The starting design is a 124-residue nanobody modelled against a HAD hydrolase-like protein from Clostridium thailandense, where it sits across a patch of helix, strand and loop. All structures and changes in binding described here are computed, and none is confirmed by measurement.

Target sequence: MRGVIFNFNGTLFNDFDKYEKTWRMFSKKELNHDMSNDELETCRQLCRSYRLNFRLTSGAVWLFNDLKDRNIPRTITTISPRSTVNFYFENFHLDKWFEIEKIIYDDSIILRKPNSNFYLRAAQAINMPPEDCIIFESTLSGIISAYNAGIGKVIAIAPRNHQLIFEQMKEVYDVIANFHEFDRMLLRE

Starting design: QVQLVESGGGLVQAGDSLRVSCAGSGFIFEKFNLGWFRQAPGKEREFVASITRGGTINYADSVRGRFTISRDNAESMMYLQMNSLKPEDTAVYYCAAGMNRGLNPTTESGYRYWGQGTQVTVSS

Backbone model:
Amino acid sequence: MRGVIFNFNGTLFNDFDKYEKTWRMFSKKELNHDMSNDELETCRQLCRSYRLNFRLTSGAVWLFNDLKDRNIPRTITTISPRSTVNFYFENFHLDKWFEIEKIIYDDSIILRKPNSNFYLRAAQAINMPPEDCIIFESTLSGIISAYNAGIGKVIAIAPRNHQLIFEQMKEVYDVIANFHEFDRMLLRE
Amino acid sequence: QVQLVESGGGLVQAGDSLRVSCAGSGFIFEKFNLGWFRQAPGKEREFVASITRGGTINYADSVRGRFTISRDNAESMMYLQMNSLKPEDTAVYYCAAGMNRGLNPTTESGYRYWGQGTQVTVSS
């Protein structure tokens, strides 16, 4: 049996770089203080301005349905704050496929410095050995960390014109631009 | 830097055999799907044969039974053995490589890296 782990930002959503910069800035402010009414309006305006590109990565819903129909354990890892995750769960109805209580947040700031690997926590949360898990990741540091944690197959997601670096990494099992390109036969082995 | 270099092309007679080779460098060869494509004068480039990183082999109908694709990951080489050559096989033959396992290995979109090509000419 396989387990599947999705990195949240950049992996599940198009326009990865644009959204990551915006949401990291927002996340830092939220972690440091309560948001003012002006900051909340700015956040709503940014969400509206990205509406045309604000959607799940192509093929995500199809893969989620397949995982659910095959009873394949699955979860999400994220560096985003809980309020951002709640927004996306509501906006994309992610509760159809994921349990929000099992999402793995990066709390290296608070709890563990030298040895915290939230990819191992993701595998534990779905009761899967790391070596039996497939992870979808979109950053160099995330890929290297997942590989070093012993995740069995690390798949990089990037637009085709940004795939060169990932294609040369020993840590990367496969590179895809969207989930229609994912080899579903990997779920059986 | 990724490079693919074809060799072994030439002029042969109909019915002859010819082996073309592709040397790869600058990437982890065994992680890539490999393919041969060809382009005859005035025509679109077309699929000839592929061998995926998992070992699955595909041939175009026009070459099935006459051509054999193989790879040697230890030497970073791919080969196309072409037997019973016909004038219709005259083309520039291109070596191609692409990593993604889920993409169609029989289409150009499955491959990111391409060689410069080697000319194969089959006279009547």
């Amino acid at each position: 049996m396989r387990g599947v782990i999705f990195n949240f930002n950049g992996t599940l959503f198009n326009d990865f770089d644009k959204y990551e910069k915006t949401w990291r800035m927002f996340s830092k402010k939220e972690l440091n203080h309560d948001m003012s009414n002006d900051e909340l309006e700015t956040c709503r305006q940014l969400c509206r301005s990205y509406r045309l590109n604000f959607r799940l990565t192509s093929g995500a819903v199809w893969l989620f349905n397949d995982l659910k129909d095959r009873n394949i354990p699955r979860t999400i890892t994220t560096i985003s704050p809980r309020s951002t995750v709640n927004f996306y769960f509501e906006n994309f109805h992610l509760d159809k496929w994921f349990e929000i209580e099992k999402i793995i947040y990066d709390d290296s700031i608070i709890l563990r410095k030298p040895n915290s690997n939230f990819y191992l926590r993701a595998a534990q949360a779905i009761n899967m050995p790391p070596e039996d898990c497939i992870i979808f990741e979109s950053t160099l540091s995330g890929i290297i960390s997942a590989y070093n944690a012993g995740i069995g197959k690390v798949i990089a997601i990037a637009p085709r014109n940004h795939q060169l670096i990932f294609e040369q990494m020993k840590e990367v099992y496969d590179v895809i631009a969207n989930f229609h390109e994912f080899d579903r036969m990997l779920l059986r082995e | 830097q990724v490079q693919l270099v074809e060799s072994g092309g030439g002029l042969v007679q109909a019915g002859d055999s010819l082996r073309v080779s592709c040397a790869g460098s600058g990437f982890i060869f065994e992680k890539f799907n490999l393919g041969w494509f060809r382009q005859a004068p005035g025509k679109e480039r077309e699929f000839v044969a592929s061998i995926t990183r998992g070992g699955t082999i595909n041939y175009a109908d026009s070459v099935r039974g006459r051509f054999t694709i193989s790879r040697d990951n230890a030497e970073s080489m791919m080969y196309l053995q072409m037997n019973s050559l016909k004038p219709e096989d005259t083309a520039v033959y291109y070596c191609a490589a692409g990593m993604n396992r889920g993409l169609n290995p029989t289409t150009e979109s499955g491959y990111r890296y391409w060689g410069q090509g080697t000319q194969v000419t089959v006279s009547s």

Numbering runs sequentially along each chain and follows no antibody scheme. CDR3 supplies most of the interface. Its M99 lies against target E167, V172 and D174, N100 hydrogen-bonds to the backbone of target V175, and L103 rests on target E181. Binder R101 contacts target Y173, D174 and D183, while R112 and Y113 together cover target R160, Q163, L164 and E167. In CDR1, I28 leans on target K170, and K31 bonds to the backbone of target K170 and V172. In CDR2, R53 bonds to the backbone of target Y173.

Each step modifies the reference, meaning the best design so far, and is compared with it.

## Step 1: I28N

With I28N, predicted binding deteriorates relative to the starting design, which remains the reference. Isoleucine lies against target K170, whereas asparagine finds no lasting contact. A nonpolar side chain probably suits the hydrocarbon stem of that lysine better, and new contacts from binder N100 to target I176 and E181 apparently do not compensate.

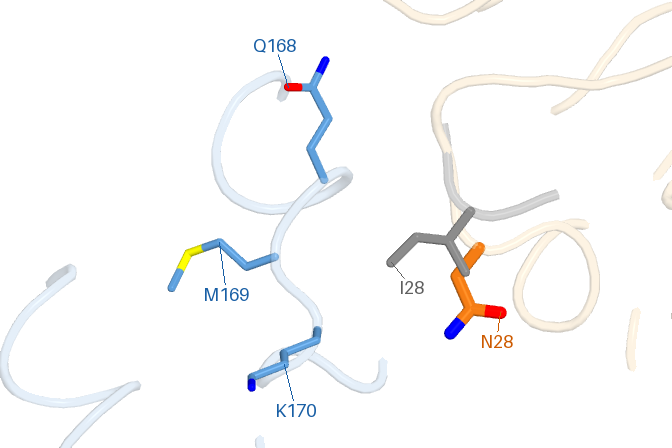
I28N, with the old side chain in gray, the new one in orange and target Q168, M169 and K170 in blue. The close-ups each come from a single predicted structure, whose polar contacts are dashed; the text follows the consensus of the predictions, so the two can differ.

## Step 2: G54D/I57T/R101S/S109R

Modelled engagement of the target by G54D/I57T/R101S/S109R strengthens, and this variant becomes the reference. Binder S109 only grazes target R160, but R109 bonds to it through the backbone and forms a salt bridge with target E181. S101 gives up the arginine's salt bridge to target D183 and its contacts with Y173, yet still touches D183 and keeps the backbone bond to D174.

Binder positions 54 and 57 make no stable contact before or after. Elsewhere, R53 settles against target Y173, and N100 reaches target I176 and E181. The new salt bridge plausibly contributes, but no substitution is tested alone.

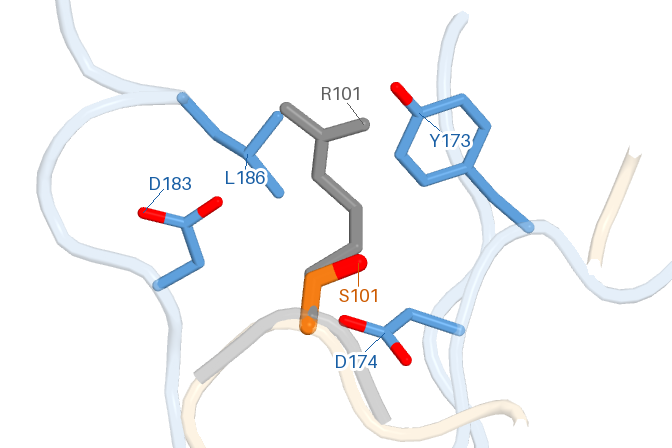
R101S beside target Y173, D174 and D183.

## Step 3: G110A/Y113F

Variant G110A/Y113F shows a gain in predicted affinity and is carried forward. Removing the hydroxyl at binder position 113 trades a hydrogen bond to target E167 for packing against it, while the ring stays on target L164. A110, like the glycine before it, has no persistent contact, though it might stiffen the loop. The backbone of binder G26 gains a bond to target Q168, and R112 is no longer near the like charge of target R160, but some packing on target V175 and I176 is lost. The two substitutions' effects cannot be separated.

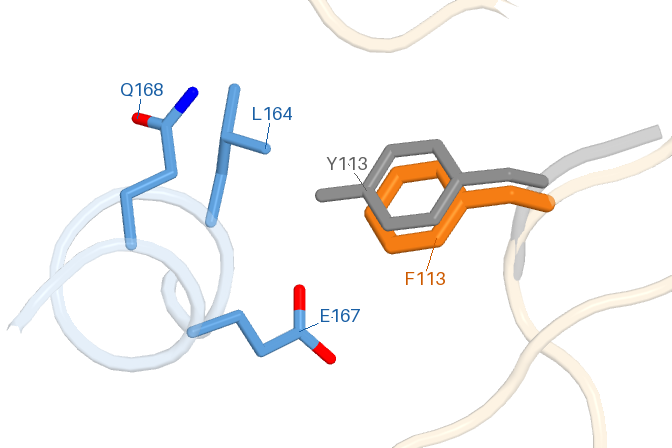
Y113F beside target L164, E167 and Q168.

## Step 4: G102A/R109L

For binding to the target, G102A/R109L is predicted to be very harmful, and it is set aside. L109 loses both the salt bridge to target E181 and the backbone bond to target R160. A102 presses on target E181 and D183, which glycine only brushes, and neighbouring S101 loses its bond to target D174. Either the missing charge or crowding of the loop could be responsible.

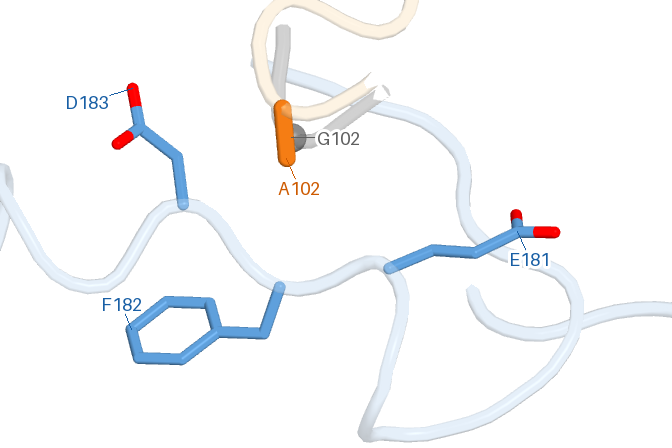
G102A beside target E181, F182 and D183.

## Step 5: R109I/R112L

As far as computed binding goes, R109I/R112L is strongly detrimental, so the reference stands. In the reference, these arginines pair with target E181 and E167, respectively, and both hydrogen-bond with target R160. The variant cannot be placed reliably, so its contacts are unknown. Aliphatic side chains cannot form either salt bridge, which is a likely cause.

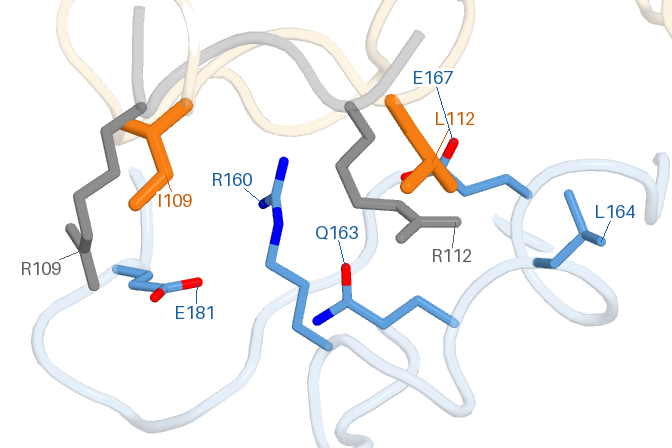
R109I/R112L with target R160, Q163, E167 and E181.

## Step 6: L103N/R112N

Were the binder to take on L103N/R112N, the expected result would be a large loss of binding, and neither substitution is kept. N103 still rests on target E181. N112 hydrogen-bonds to target Q163 and E167 but lacks the salt bridge and the hold on R160, suggesting that a short, neutral amide cannot replace arginine's reach and charge. Binder N100 also rearranges its bonds, and M99 leaves target V172 and Y173, so the cause may extend beyond one position.

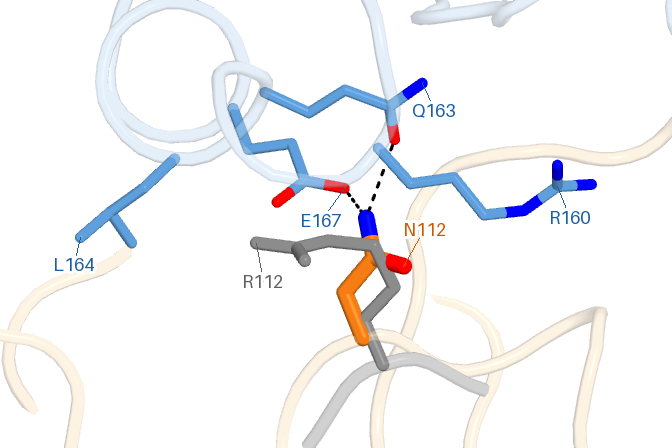
R112N beside target R160, Q163, L164 and E167.

## Step 7: R53Y/Y111T

With R53Y/Y111T, modelled binding falls below that of the reference, which is retained. Binder R53 lies against target Y173 and bonds to its backbone, whereas Y53 offers only a different hydrogen bond to that residue. T111 gains a backbone bond to target R160, but binder R112 now approaches that residue's positive charge, and F113 comes off target E167. Either local change could account for the decline.

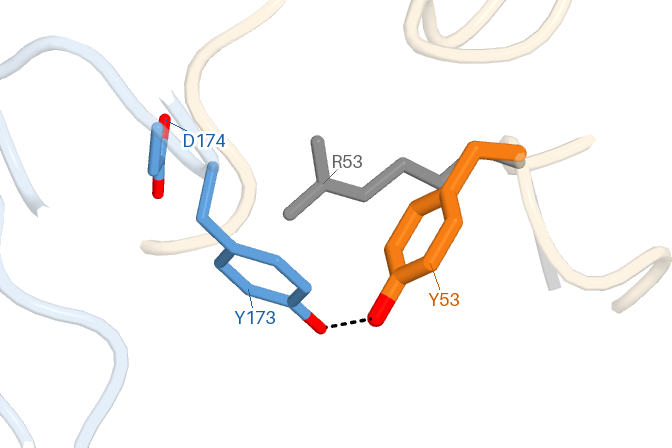
R53Y beside target Y173 and D174.

## Step 8: S101F/G102S

Predicted engagement by the S101F/G102S variant wanes sharply, and the pair is dropped. Despite its size, F101 hardly meets target D174 or D183, and serine's backbone bond to D174 is gone. S102 adds a bond to the backbone of target E181, but binder N100 loses its bond to that glutamate, and R109 nears the like charge of target R160. Larger side chains may be distorting this part of CDR3.

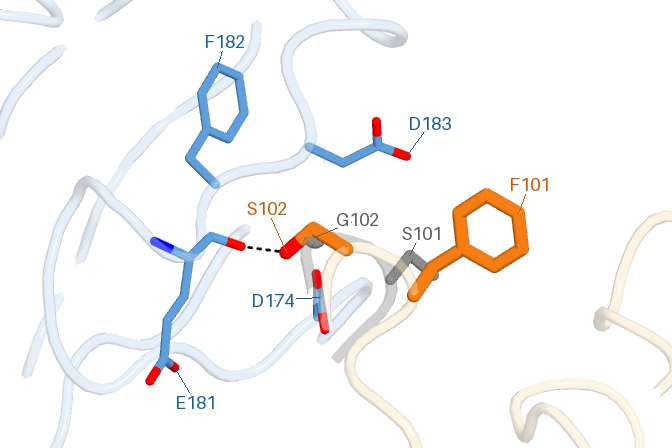
S101F/G102S with target D174, E181, F182 and D183.

## Step 9: N100T

Variant N100T registers a gain in computed affinity and becomes the reference. Threonine keeps the bond to the backbone of target V175, gives up the one to E181, and packs against V175 and I176. Binder M99 also gains contact with target V175. Threonine probably suits this strand because it combines a hydroxyl for the backbone with a methyl group for the nonpolar residues.

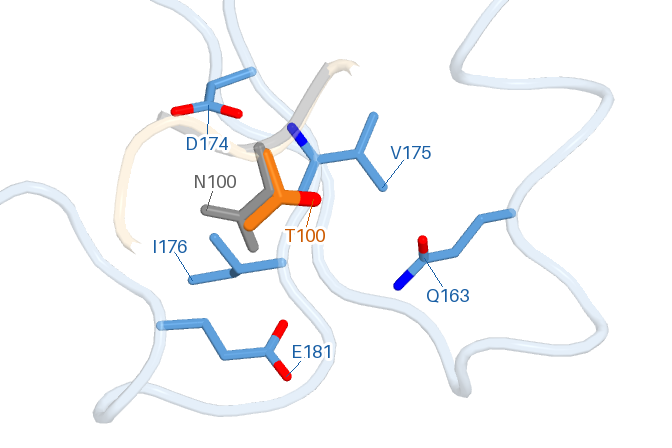
N100T beside target D174, V175, I176 and E181.

## Step 10: K31I/G102Y

For predicted binding, K31I/G102Y is severely damaging and is not adopted. Binder K31 normally bonds to the backbone of target M169, K170 and V172, which an isoleucine side chain cannot do. Tyrosine also puts a large ring where G102 skims target E181, F182 and D183. Both are plausible liabilities, but the variant yields no dependable bound structure to distinguish them.

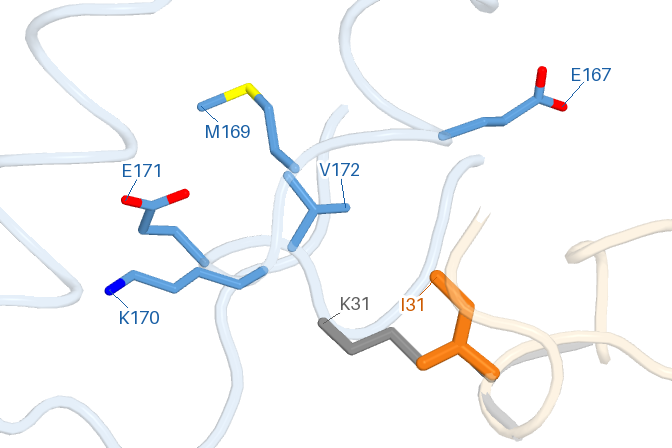
K31I, with the variant laid onto the earlier design's pose, beside target M169, K170 and V172.

## Step 11: K31R/T100S/L103G/R109E

In terms of modelled binding, K31R/T100S/L103G/R109E is highly detrimental, leaving the reference unchanged. R31 keeps the bonds to target K170 and V172 but misses M169. S100 loses threonine's grip on target V175 and I176, and G103 no longer reaches target E181. E109 replaces that glutamate's salt-bridge partner with a like charge that may repel it. With so much lost together, no single substitution can be blamed.

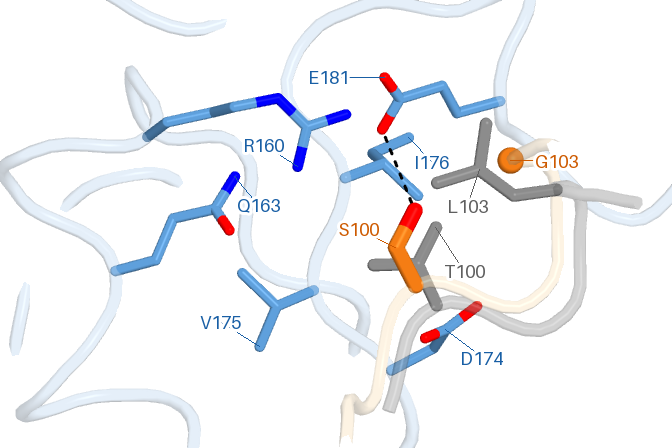
T100S/L103G with target D174, V175, I176 and E181.

## Step 12: R53H/R112N

Adopting R53H/R112N would bring a large predicted loss of binding, so the reference is kept. H53 makes only glancing contact with target Y173, and binder M99 also leaves that residue. N112 hydrogen-bonds to target R160 and E167 but has neither arginine's packing nor its salt bridge. The parallel with step 6 points toward R112N, although neither step isolates it.

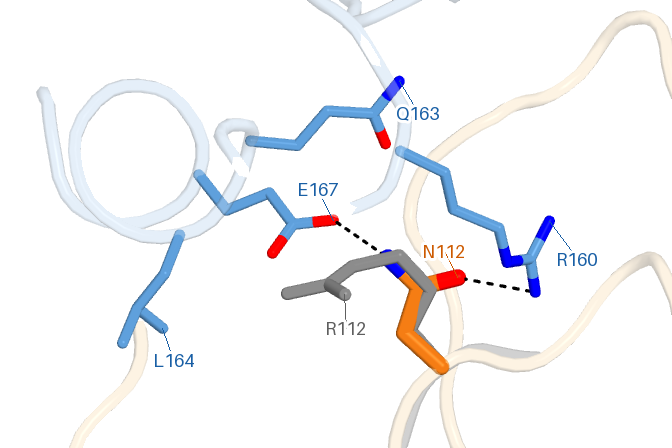
R112N among target R160, Q163, L164 and E167.

## Step 13: G102H

With G102H, computed binding deteriorates steeply, and glycine stays. No trustworthy placement emerges for the variant, so its contacts cannot explain the result. Because binder G102 lies just against target E181, F182 and D183, there may be little room for a side chain, or the loop may need a backbone shape that glycine allows. Both readings fit the earlier variants carrying alanine, serine or tyrosine here.

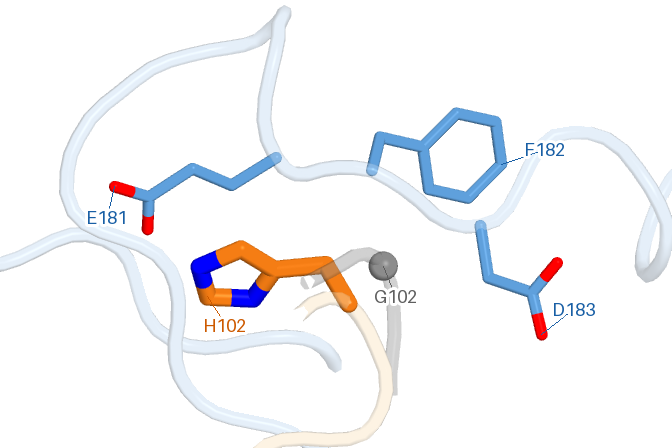
G102H beside target E181, F182 and D183.

## Step 14: R53K

Modelled engagement by the R53K variant persists essentially unchanged, and the reference keeps arginine. Lysine preserves the hydrogen bond to the backbone of target Y173, although neither it nor binder M99 now packs against that residue. A long, positive donor that reaches the backbone thus seems to matter more than the packing. The earlier tyrosine and histidine both lack this bond.

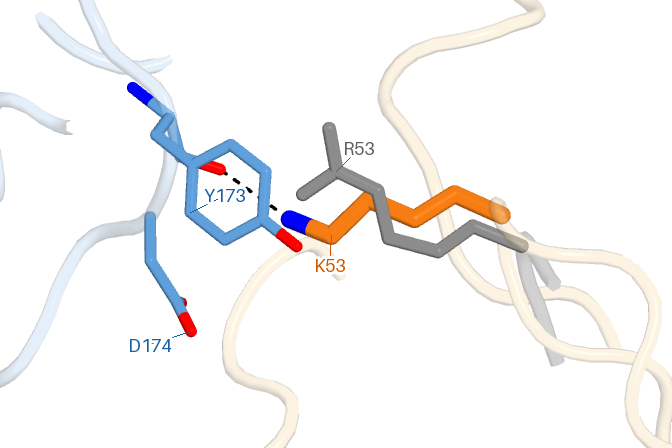
R53K beside target Y173 and D174.

## Step 15: R112L

Variant R112L shows a large loss in predicted affinity and is discarded. Leucine still lies against target R160, but the bond to its backbone, the packing on Q163 and E167, and the salt bridge to E167 all disappear. This single substitution isolates the importance of binder R112, and suggests that nonpolar contact cannot stand in for its charge, length and hydrogen bonding.

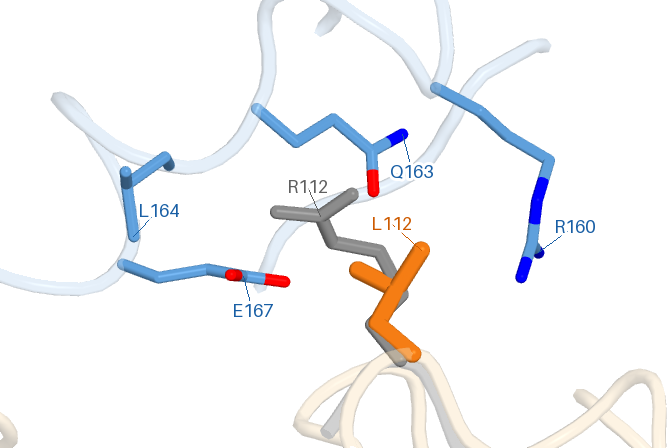
R112L beside target R160, Q163, L164 and E167.

## Step 16: F32I/S101L/Y111F/R112W

For binding to the target, F32I/S101L/Y111F/R112W is computed to be very harmful and is not carried forward. In the reference, F32 rests on target E167, S101 and Y111 bond through their backbones to target D174 and R160, respectively, and R112 pairs with target E167. The variant's position is too uncertain to show which contacts survive. Losing R112 may be sufficient, though the other substitutions could contribute.

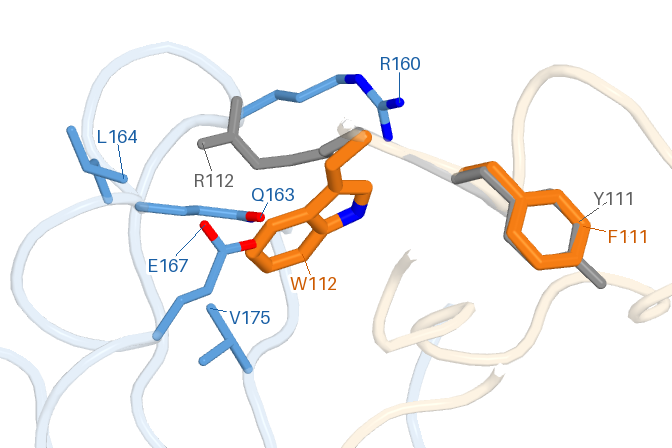
Y111F/R112W, with the variant laid onto the earlier design's pose, beside target R160, Q163, L164 and E167.

## The final design and what the target favors

The best design is the reference established in step 9. It carries G54D/I57T/N100T/R101S/S109R/G110A/Y113F, has a confidently modelled interface, and is predicted to bind far better than the starting design.

Final design: QVQLVESGGGLVQAGDSLRVSCAGSGFIFEKFNLGWFRQAPGKEREFVASITRDGTTNYADSVRGRFTISRDNAESMMYLQMNSLKPEDTAVYYCAAGMTSGLNPTTERAYRFWGQGTQVTVSS

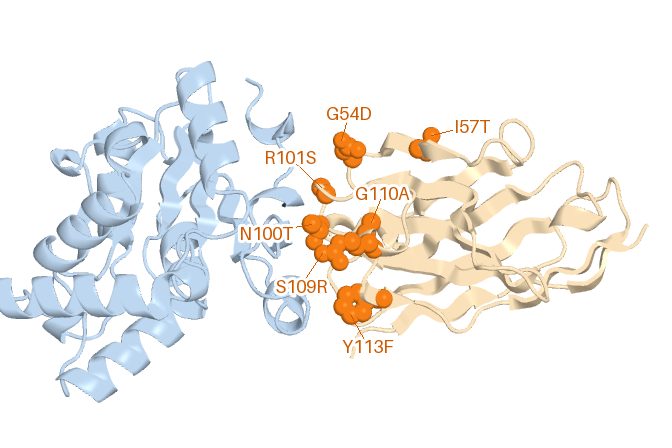
The final complex, with the target in pale blue, the binder in pale orange and side chains that differ from the start as orange spheres.

The predictions favor a binder that meets the target's glutamates with long, positive side chains: R112 for target E167 and R109 for target E181, both also bonding with target R160. The evidence is firmest for R112, since position 109 only ever changes alongside others.

They also favor hydrogen-bond donors for the target's exposed backbone. These are lysine at binder position 31 for target M169, K170 and V172, arginine or lysine at 53 for target Y173, and threonine at 100, which both bonds to and packs against the target strand. Nonpolar contacts surround them, with I28 on target K170, M99 across target V172 to V175, L103 on target E181, and F113 on target L164 and E167.

Beside target E181 to D183, the preferred binder loop stays small, with serine at 101 and especially glycine at 102. The changes to avoid, by these predictions, are adding a side chain at 102, removing the positive charge at 109 or 112, and replacing I28 with a polar residue such as asparagine. Bulky nonpolar residues at 101 and rings at 53 also look unfavorable, though they appear only in combination with other substitutions.